Designing an antibody Fv against HapK

A lysine, with its long hydrocarbon stem and positively charged tip, stands out in a helical stretch of the target, the REDY-like protein HapK from Sphingobium. An arginine sits beside it, and nearby loops carry aromatic side chains. Every structure and binding verdict here comes from computation, and none from experiment.

Target sequence: MPRYIAVALTNPVEGKEAEFNHWYDTVAIPSYRKIPGLVPLGRFRHHSRGDDSDMPTYWKYASFYEIETDDFDGFVATVKKTLDNIPEYHLSEFLDRKSWFEPVYEALSGDAK

Starting antibody Fv: VH: QVQLQESGPGLVKPSETLSLTCTVSGFSISGYVWHWVRQAPGKGLEWLGVIDDDGDKEYNTPFTSRLTISVDTSKNQFSLKLSSVTAADTAVYYCARFYQMIFDHWGQGTLVTVSS VL: EIVLTQSPDFQSVTPKEKVTITCRASQSGMPFHHWYQQKPDQSPKLLIKHTSYLASGIPSRFSGSGSGTDFTLTINSLEAEDAATYYCQQVDFDISTFGQGTKLEIK

Antibody residues carry H: or L: for the heavy or light chain and are numbered sequentially along each; target residues have no prefix. At the start, heavy-chain aspartates pair with that lysine, Lys98, and with Arg97, while CDR-H3 and the light chain meet Tyr58, Trp59, Trp100 and Phe101. Each candidate is made from the baseline, the best design so far, and its mutations carry forward only if it becomes the new baseline.

H:Gln100 in CDR-H3 lies against Phe101 and hydrogen-bonds to the Glu102 backbone, while L:Asp94 in CDR-L3 touches Lys98. What do H:Q100F and L:D94E do together?

Prediction: The candidate is predicted to bind worse, and the complex cannot be modelled reliably. Phenylalanine cannot supply glutamine's side-chain hydrogen bond, a plausible cause, though the longer acid may also matter.

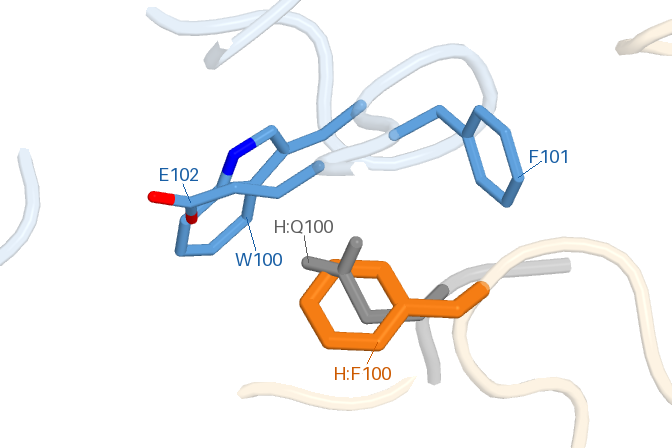
H:Q100F near Trp100, Phe101 and Glu102, with the old side chain gray, the new one orange and target residues blue. Here and below, any dashes link polar atoms that lie close in one sampled model; the discussion ignores those that don't recur across predictions.

In CDR-L1, L:Met30 rests against Tyr58 and Trp59. How does L:M30L fare?

Prediction: Predicted binding is about the same. Leucine keeps Tyr58 but loses Trp59, suggesting that this position need not reach both rings.

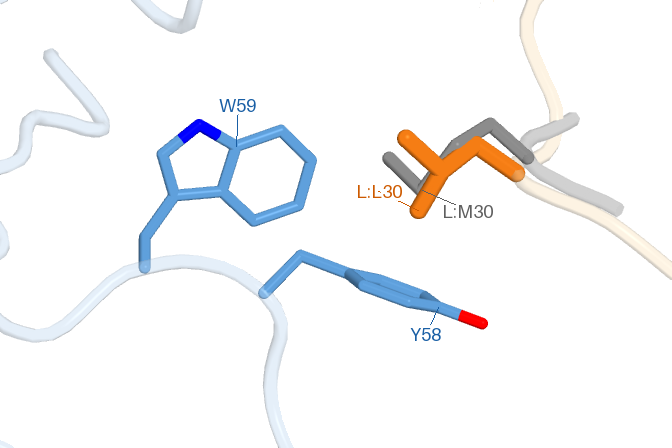
L:M30L beside Tyr58 and Trp59.

L:Phe32 in CDR-L1 contacts Trp59 and Phe101. What if L:F32H accompanies H:Q100Y, which replaces the glutamine at Phe101 and Glu102?

Prediction: This pair is predicted to bind worse, with no dependable placement on the target. Losing the amide or putting a more polar ring among the aromatics could each be responsible.

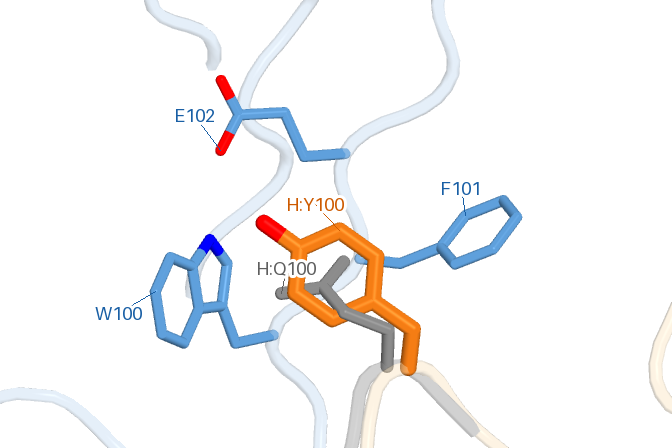
H:Q100Y laid onto the earlier design's pose, with Trp100, Phe101 and Glu102.

H:Gly31 in CDR-H1 grazes Leu91 and Arg97, and L:Phe93 in CDR-L3 covers Tyr58, Trp59 and Ser99. What follows from H:G31M with L:F93T?

Prediction: The candidate is predicted to bind about as well as the baseline. H:Met31 makes a backbone hydrogen bond to Arg97, while L:Thr93 keeps Tyr58 and Ser99 but loses Trp59. The gain and loss may cancel, or both may be minor.

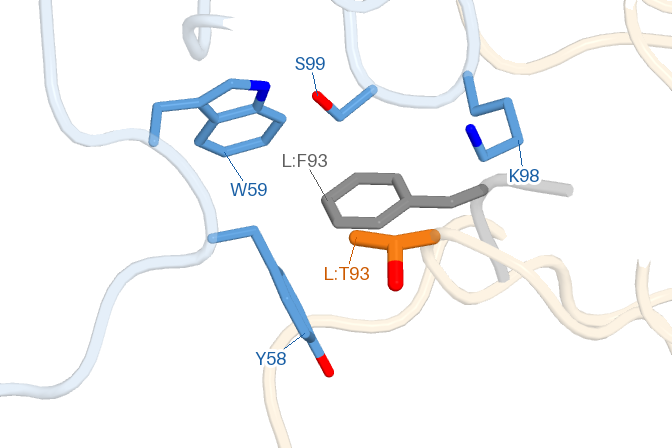
L:F93T with Tyr58, Trp59, Lys98 and Ser99.

H:Tyr99 in CDR-H3 leans on Trp100, and L:Asp94 on Lys98. What is the effect of H:Y99L plus L:D94N?

Prediction: The antibody is predicted to bind worse, and its position becomes uncertain. The cost may lie in removing a ring beside tryptophan, a negative charge beside lysine, or both.

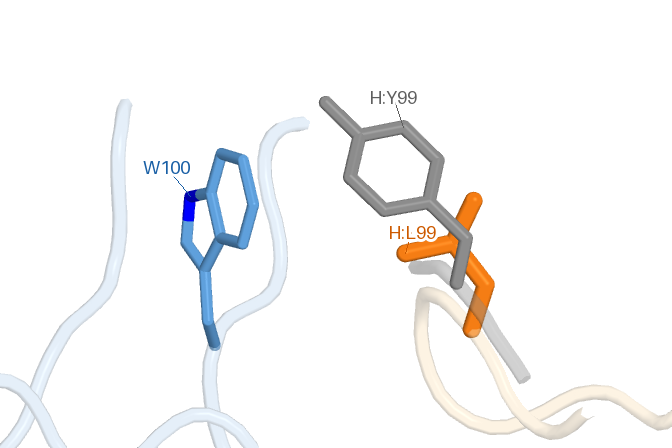
H:Y99L next to Trp100.

H:Asp53 in CDR-H2 forms a salt bridge with Arg97, and H:Gln100 bonds to the Glu102 backbone. How do H:D53Q and H:Q100I compare?

Prediction: Worse binding is predicted, without a trustworthy structure. Glutamine lacks the charge for the bridge and isoleucine lacks a hydrogen-bonding side chain, so either could be at fault.

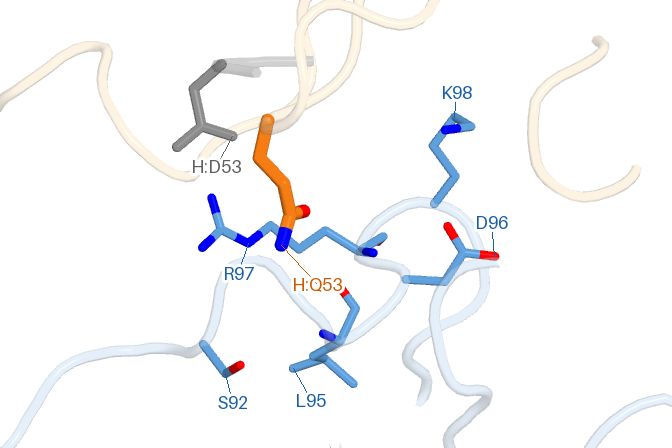
H:D53Q laid onto the earlier design's pose, near Asp96, Arg97 and Lys98.

Suppose H:Y99L and H:Q100Y are combined, changing the neighbours that meet Trp100, Phe101 and Glu102. What happens?

Prediction: The combination is predicted to bind worse, and its contacts cannot be assigned with confidence. This stretch of CDR-H3 appears sensitive, although neither mutation is isolated.

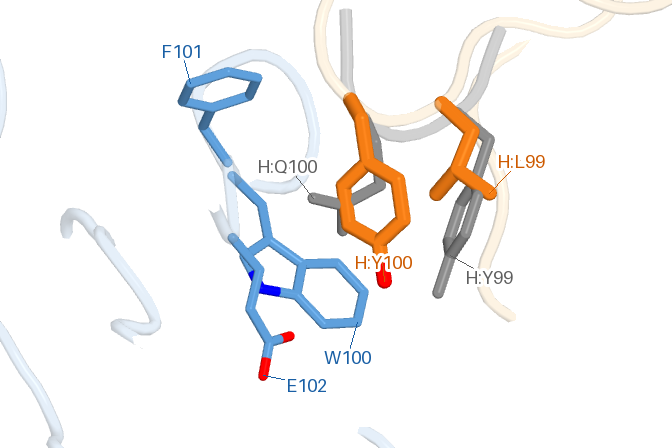
H:Y99L and H:Q100Y with Trp100, Phe101 and Glu102.

H:Lys57 in CDR-H2 has no lasting contact with the target. Does H:K57P make a difference?

Prediction: Modelled binding hardly changes. Proline also stays clear of the target, which probably explains the result, though nearby H:Asp52 gains a packing contact with Lys98.

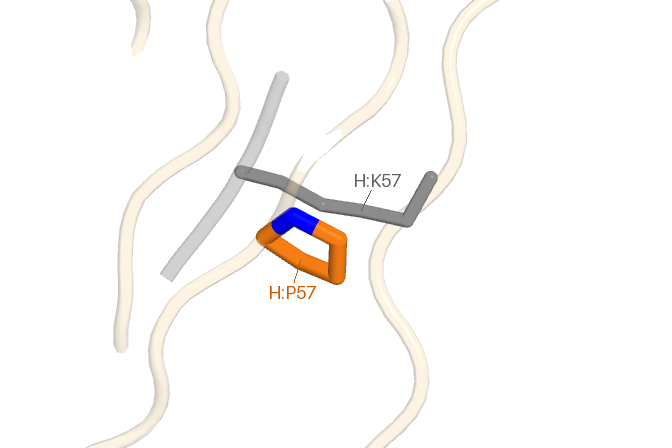
H:K57P, with no target residue close enough to draw.

H:Phe98 in CDR-H3 lies against Lys98, and L:Phe93 against Tyr58, Trp59 and Ser99. What comes of H:F98N with L:F93Q?

Prediction: With amides replacing both rings, the candidate is predicted to bind worse and has no reliable bound arrangement. Lost nonpolar packing is a likely reason, though L:Phe93 gave way to threonine in an earlier pair without net cost.

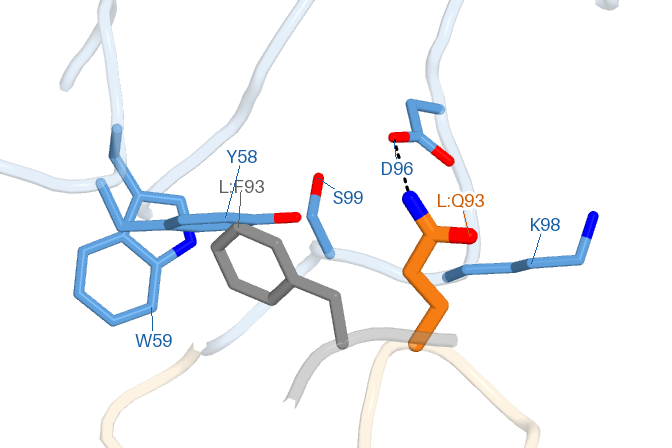
L:F93Q near Tyr58, Trp59, Lys98 and Ser99.

H:Asp52 in CDR-H2 makes a salt bridge to Lys98. What if H:D52G removes the side chain?

Prediction: Binding is predicted to stay about level, even though glycine makes no stable contact. H:Asp56 also pairs with Lys98 in the baseline and may make this bridge dispensable.

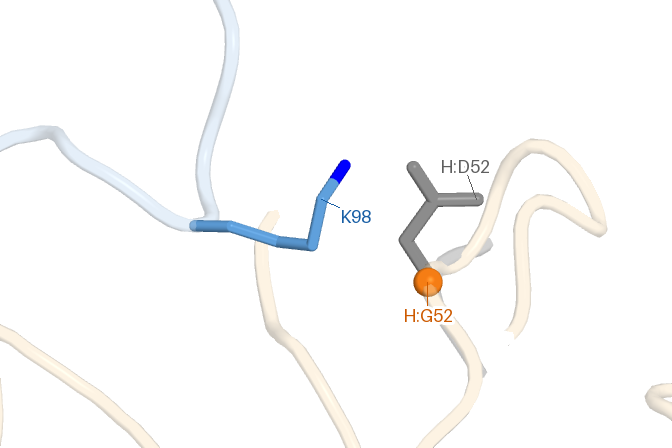
H:D52G beside Lys98.

H:Met101 in CDR-H3 sits against Ser99 and Phe101. How does the similarly sized but polar H:M101Q fare?

Prediction: It is predicted to bind better and becomes the baseline. Glutamine keeps the Phe101 contact and hydrogen-bonds to the backbone of Lys98 and Trp100. Its amide apparently satisfies main-chain groups that methionine could not.

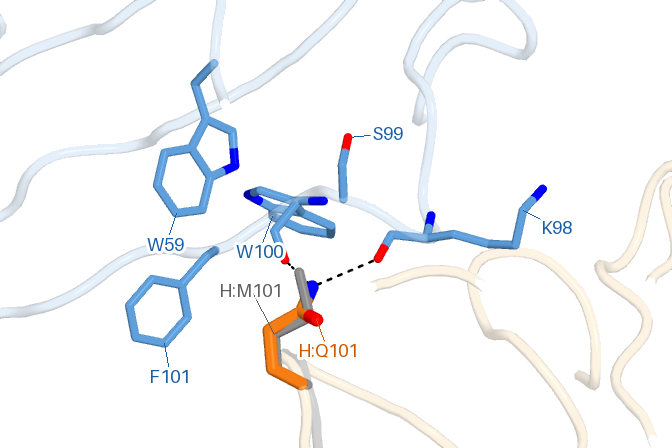
H:M101Q among Trp59, Lys98, Ser99, Trp100 and Phe101.

In this baseline, H:Asp54 of CDR-H2 forms a salt bridge with Arg97, and H:Gln100 still meets Phe101 and Glu102. What do H:D54T and H:Q100N bring?

Prediction: Better binding is predicted, and both mutations join the baseline. Threonine touches Glu93 and Arg97, while asparagine preserves the Phe101 contact and the Glu102 backbone bond. Elsewhere, H:Val50 reaches Lys98, H:Asp52 trades its Lys98 bridge for contact with Arg97, H:Tyr99 leaves Trp100, and H:Asp56 nears the like-charged Asp96. A neutral residue near Glu93 or a shorter amide might help, but this pair cannot separate them.

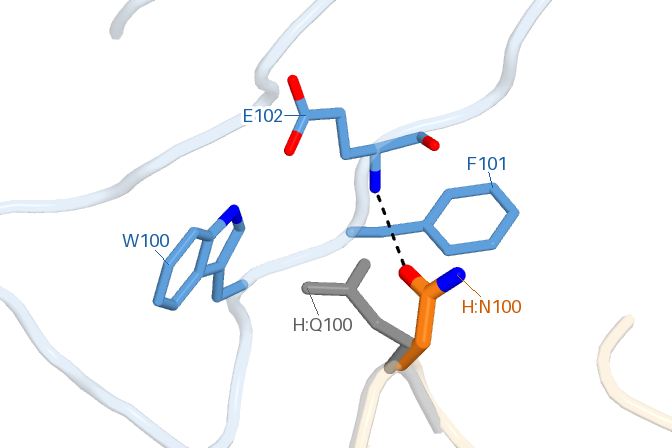
H:Q100N with Trp100, Phe101 and Glu102.

H:Lys57 now brushes Lys98, while L:Ile95 in CDR-L3 makes no consistent target contact. What results from H:K57P with L:I95S?

Prediction: The candidate is predicted to bind better, so both carry forward. Neither new residue steadily touches the target. H:Asp52 and H:Thr54 lose Arg97, and H:Asp56 no longer lies close to Asp96. Reduced repulsion or altered loop shape might contribute, but the contacts give no clear explanation, and proline alone was neutral earlier.

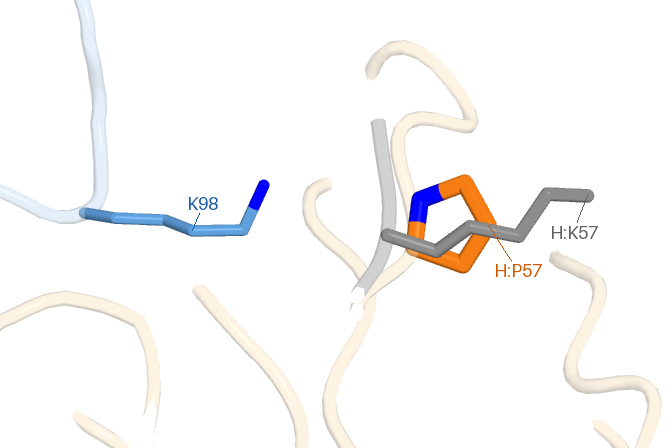
H:K57P near Lys98.

L:F32Y adds a hydroxyl to the ring that meets Trp59 and Phe101. What is its effect?

Prediction: This candidate is predicted to bind far worse. Tyrosine touches the same residues, so the contacts do not explain the drop. The hydroxyl may be crowded or lack a partner in these nonpolar surroundings.

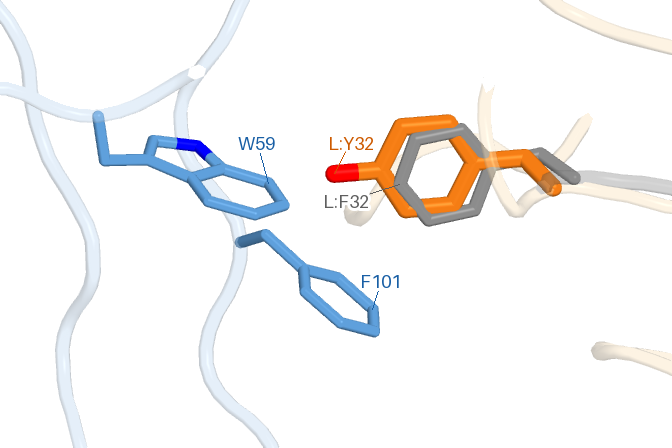
L:F32Y beside Trp59 and Phe101.

H:Val33 in CDR-H1 nestles against Arg97 and Lys98. How does H:V33L, one carbon larger, compare?

Prediction: Far worse binding is predicted. Leucine keeps both neighbours and L:Phe93 gains Lys98, but H:Val50 loses Lys98, H:Thr54 loses Glu93, and H:Asp56 loses its backbone hydrogen bond to Lys98. The extra bulk seems to push CDR-H2 away.

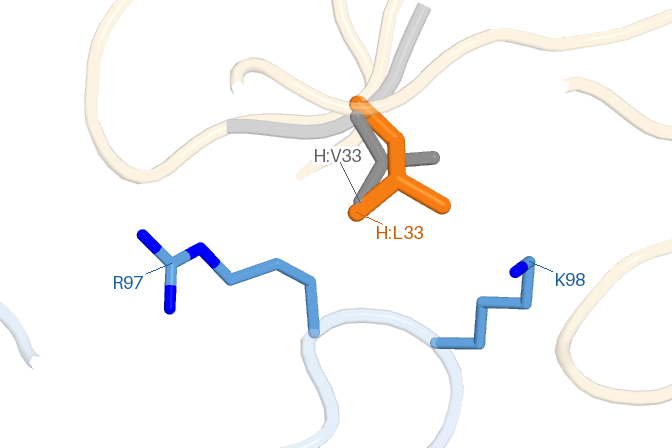
H:V33L with Arg97 and Lys98.

What if L:F32I replaces the ring against Trp59 and Phe101 with a branched aliphatic side chain?

Prediction: The antibody is predicted to bind far worse. Isoleucine holds neither aromatic partner, although H:Asp52 regains Arg97. Hydrophobicity without the ring's reach and shape appears insufficient.

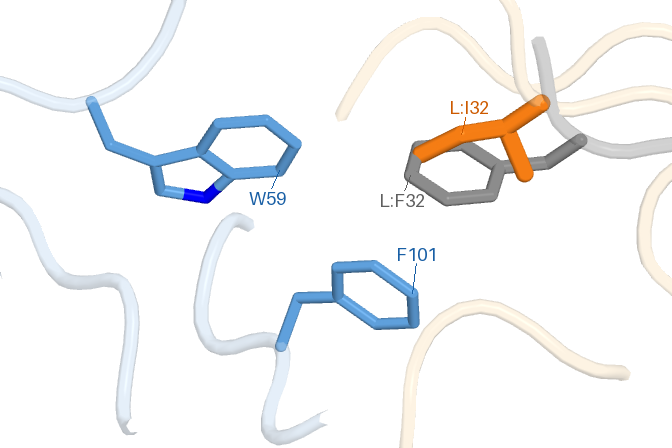
L:F32I with Trp59 and Phe101.

H:Thr54 rests against Glu93. What happens when H:T54D restores the original aspartate?

Prediction: The reversion is predicted to bind far worse. Aspartate only skims Glu93, plausibly because the acids repel. This isolates a benefit of threonine in the current baseline.

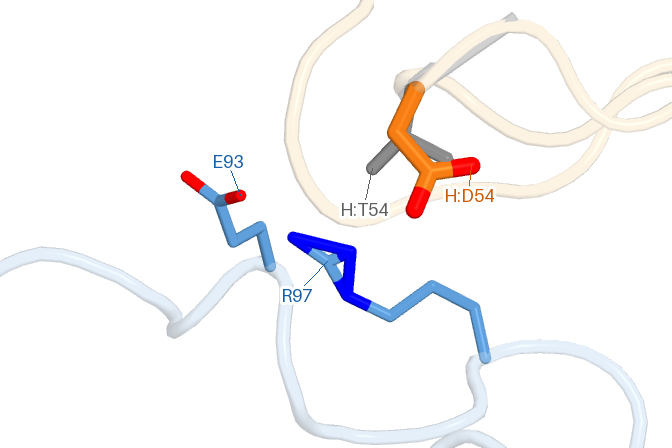
H:T54D near Glu93 and Arg97.

H:Asp56 in CDR-H2 holds Lys98 through a salt bridge and a backbone hydrogen bond, and L:Phe32 meets Trp59 and Phe101. How does H:D56W with L:F32M fare?

Prediction: Together they are predicted to bind far worse. Tryptophan keeps the backbone bond but loses the bridge, while methionine still touches both aromatics. The missing charge, the missing phenyl ring or both may be responsible.

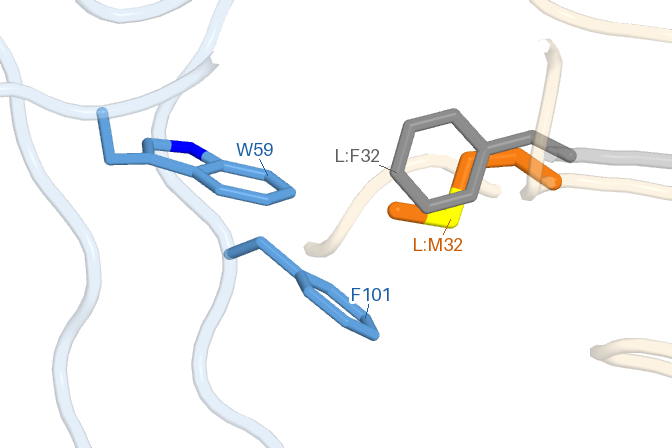
L:F32M beside Trp59 and Phe101.

The best design overall carries H:D54T, H:K57P, H:Q100N, H:M101Q and L:I95S. It is predicted to bind far better than the start, with moderate confidence in the modelled interface, where H:Asp52 again bridges to Lys98 and H:Tyr99 again meets Trp100.

Final sequence: VH: QVQLQESGPGLVKPSETLSLTCTVSGFSISGYVWHWVRQAPGKGLEWLGVIDDTGDPEYNTPFTSRLTISVDTSKNQFSLKLSSVTAADTAVYYCARFYNQIFDHWGQGTLVTVSS VL: EIVLTQSPDFQSVTPKEKVTITCRASQSGMPFHHWYQQKPDQSPKLLIKHTSYLASGIPSRFSGSGSGTDFTLTINSLEAEDAATYYCQQVDFDSSTFGQGTKLEIK

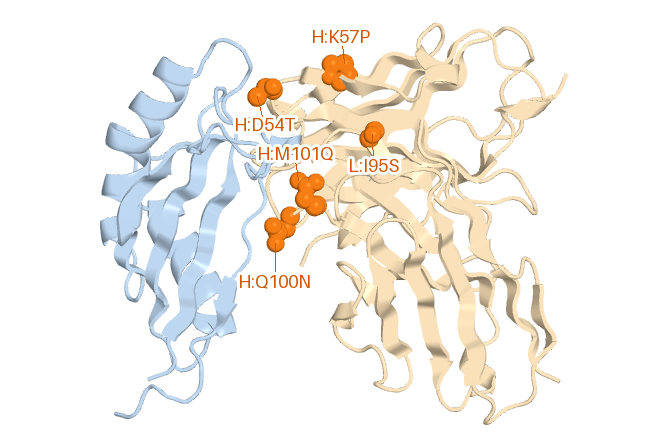
The final complex, with the target pale blue, the binder pale orange and side chains that differ from the start as orange spheres.

Around Arg97 and Lys98, the predictions favor a compact H:Val33 and retaining the acids H:Asp53 and H:Asp56, though those acids were replaced only in paired mutations. More negative charge is not always useful: H:Asp52 is dispensable in the starting design, and neutral H:Thr54 is preferred beside Glu93. Along the target backbone from Lys98 to Glu102, they favor hydrogen-bonding amides, with the clearest evidence for H:Gln101 and either glutamine or asparagine just before it. Against Trp59 and Phe101, they favor the plain aromatic ring of L:Phe32. H:Pro57 and L:Ser95 help as a pair, apparently indirectly.

The changes to avoid most clearly are extra bulk at H:Val33, an acid at H:Thr54, and tyrosine or isoleucine at L:Phe32. On the weaker evidence of paired mutations, the predictions also discourage aromatic or hydrophobic replacements for the amide at H:Asn100, and removing the rings of H:Phe98 and H:Tyr99.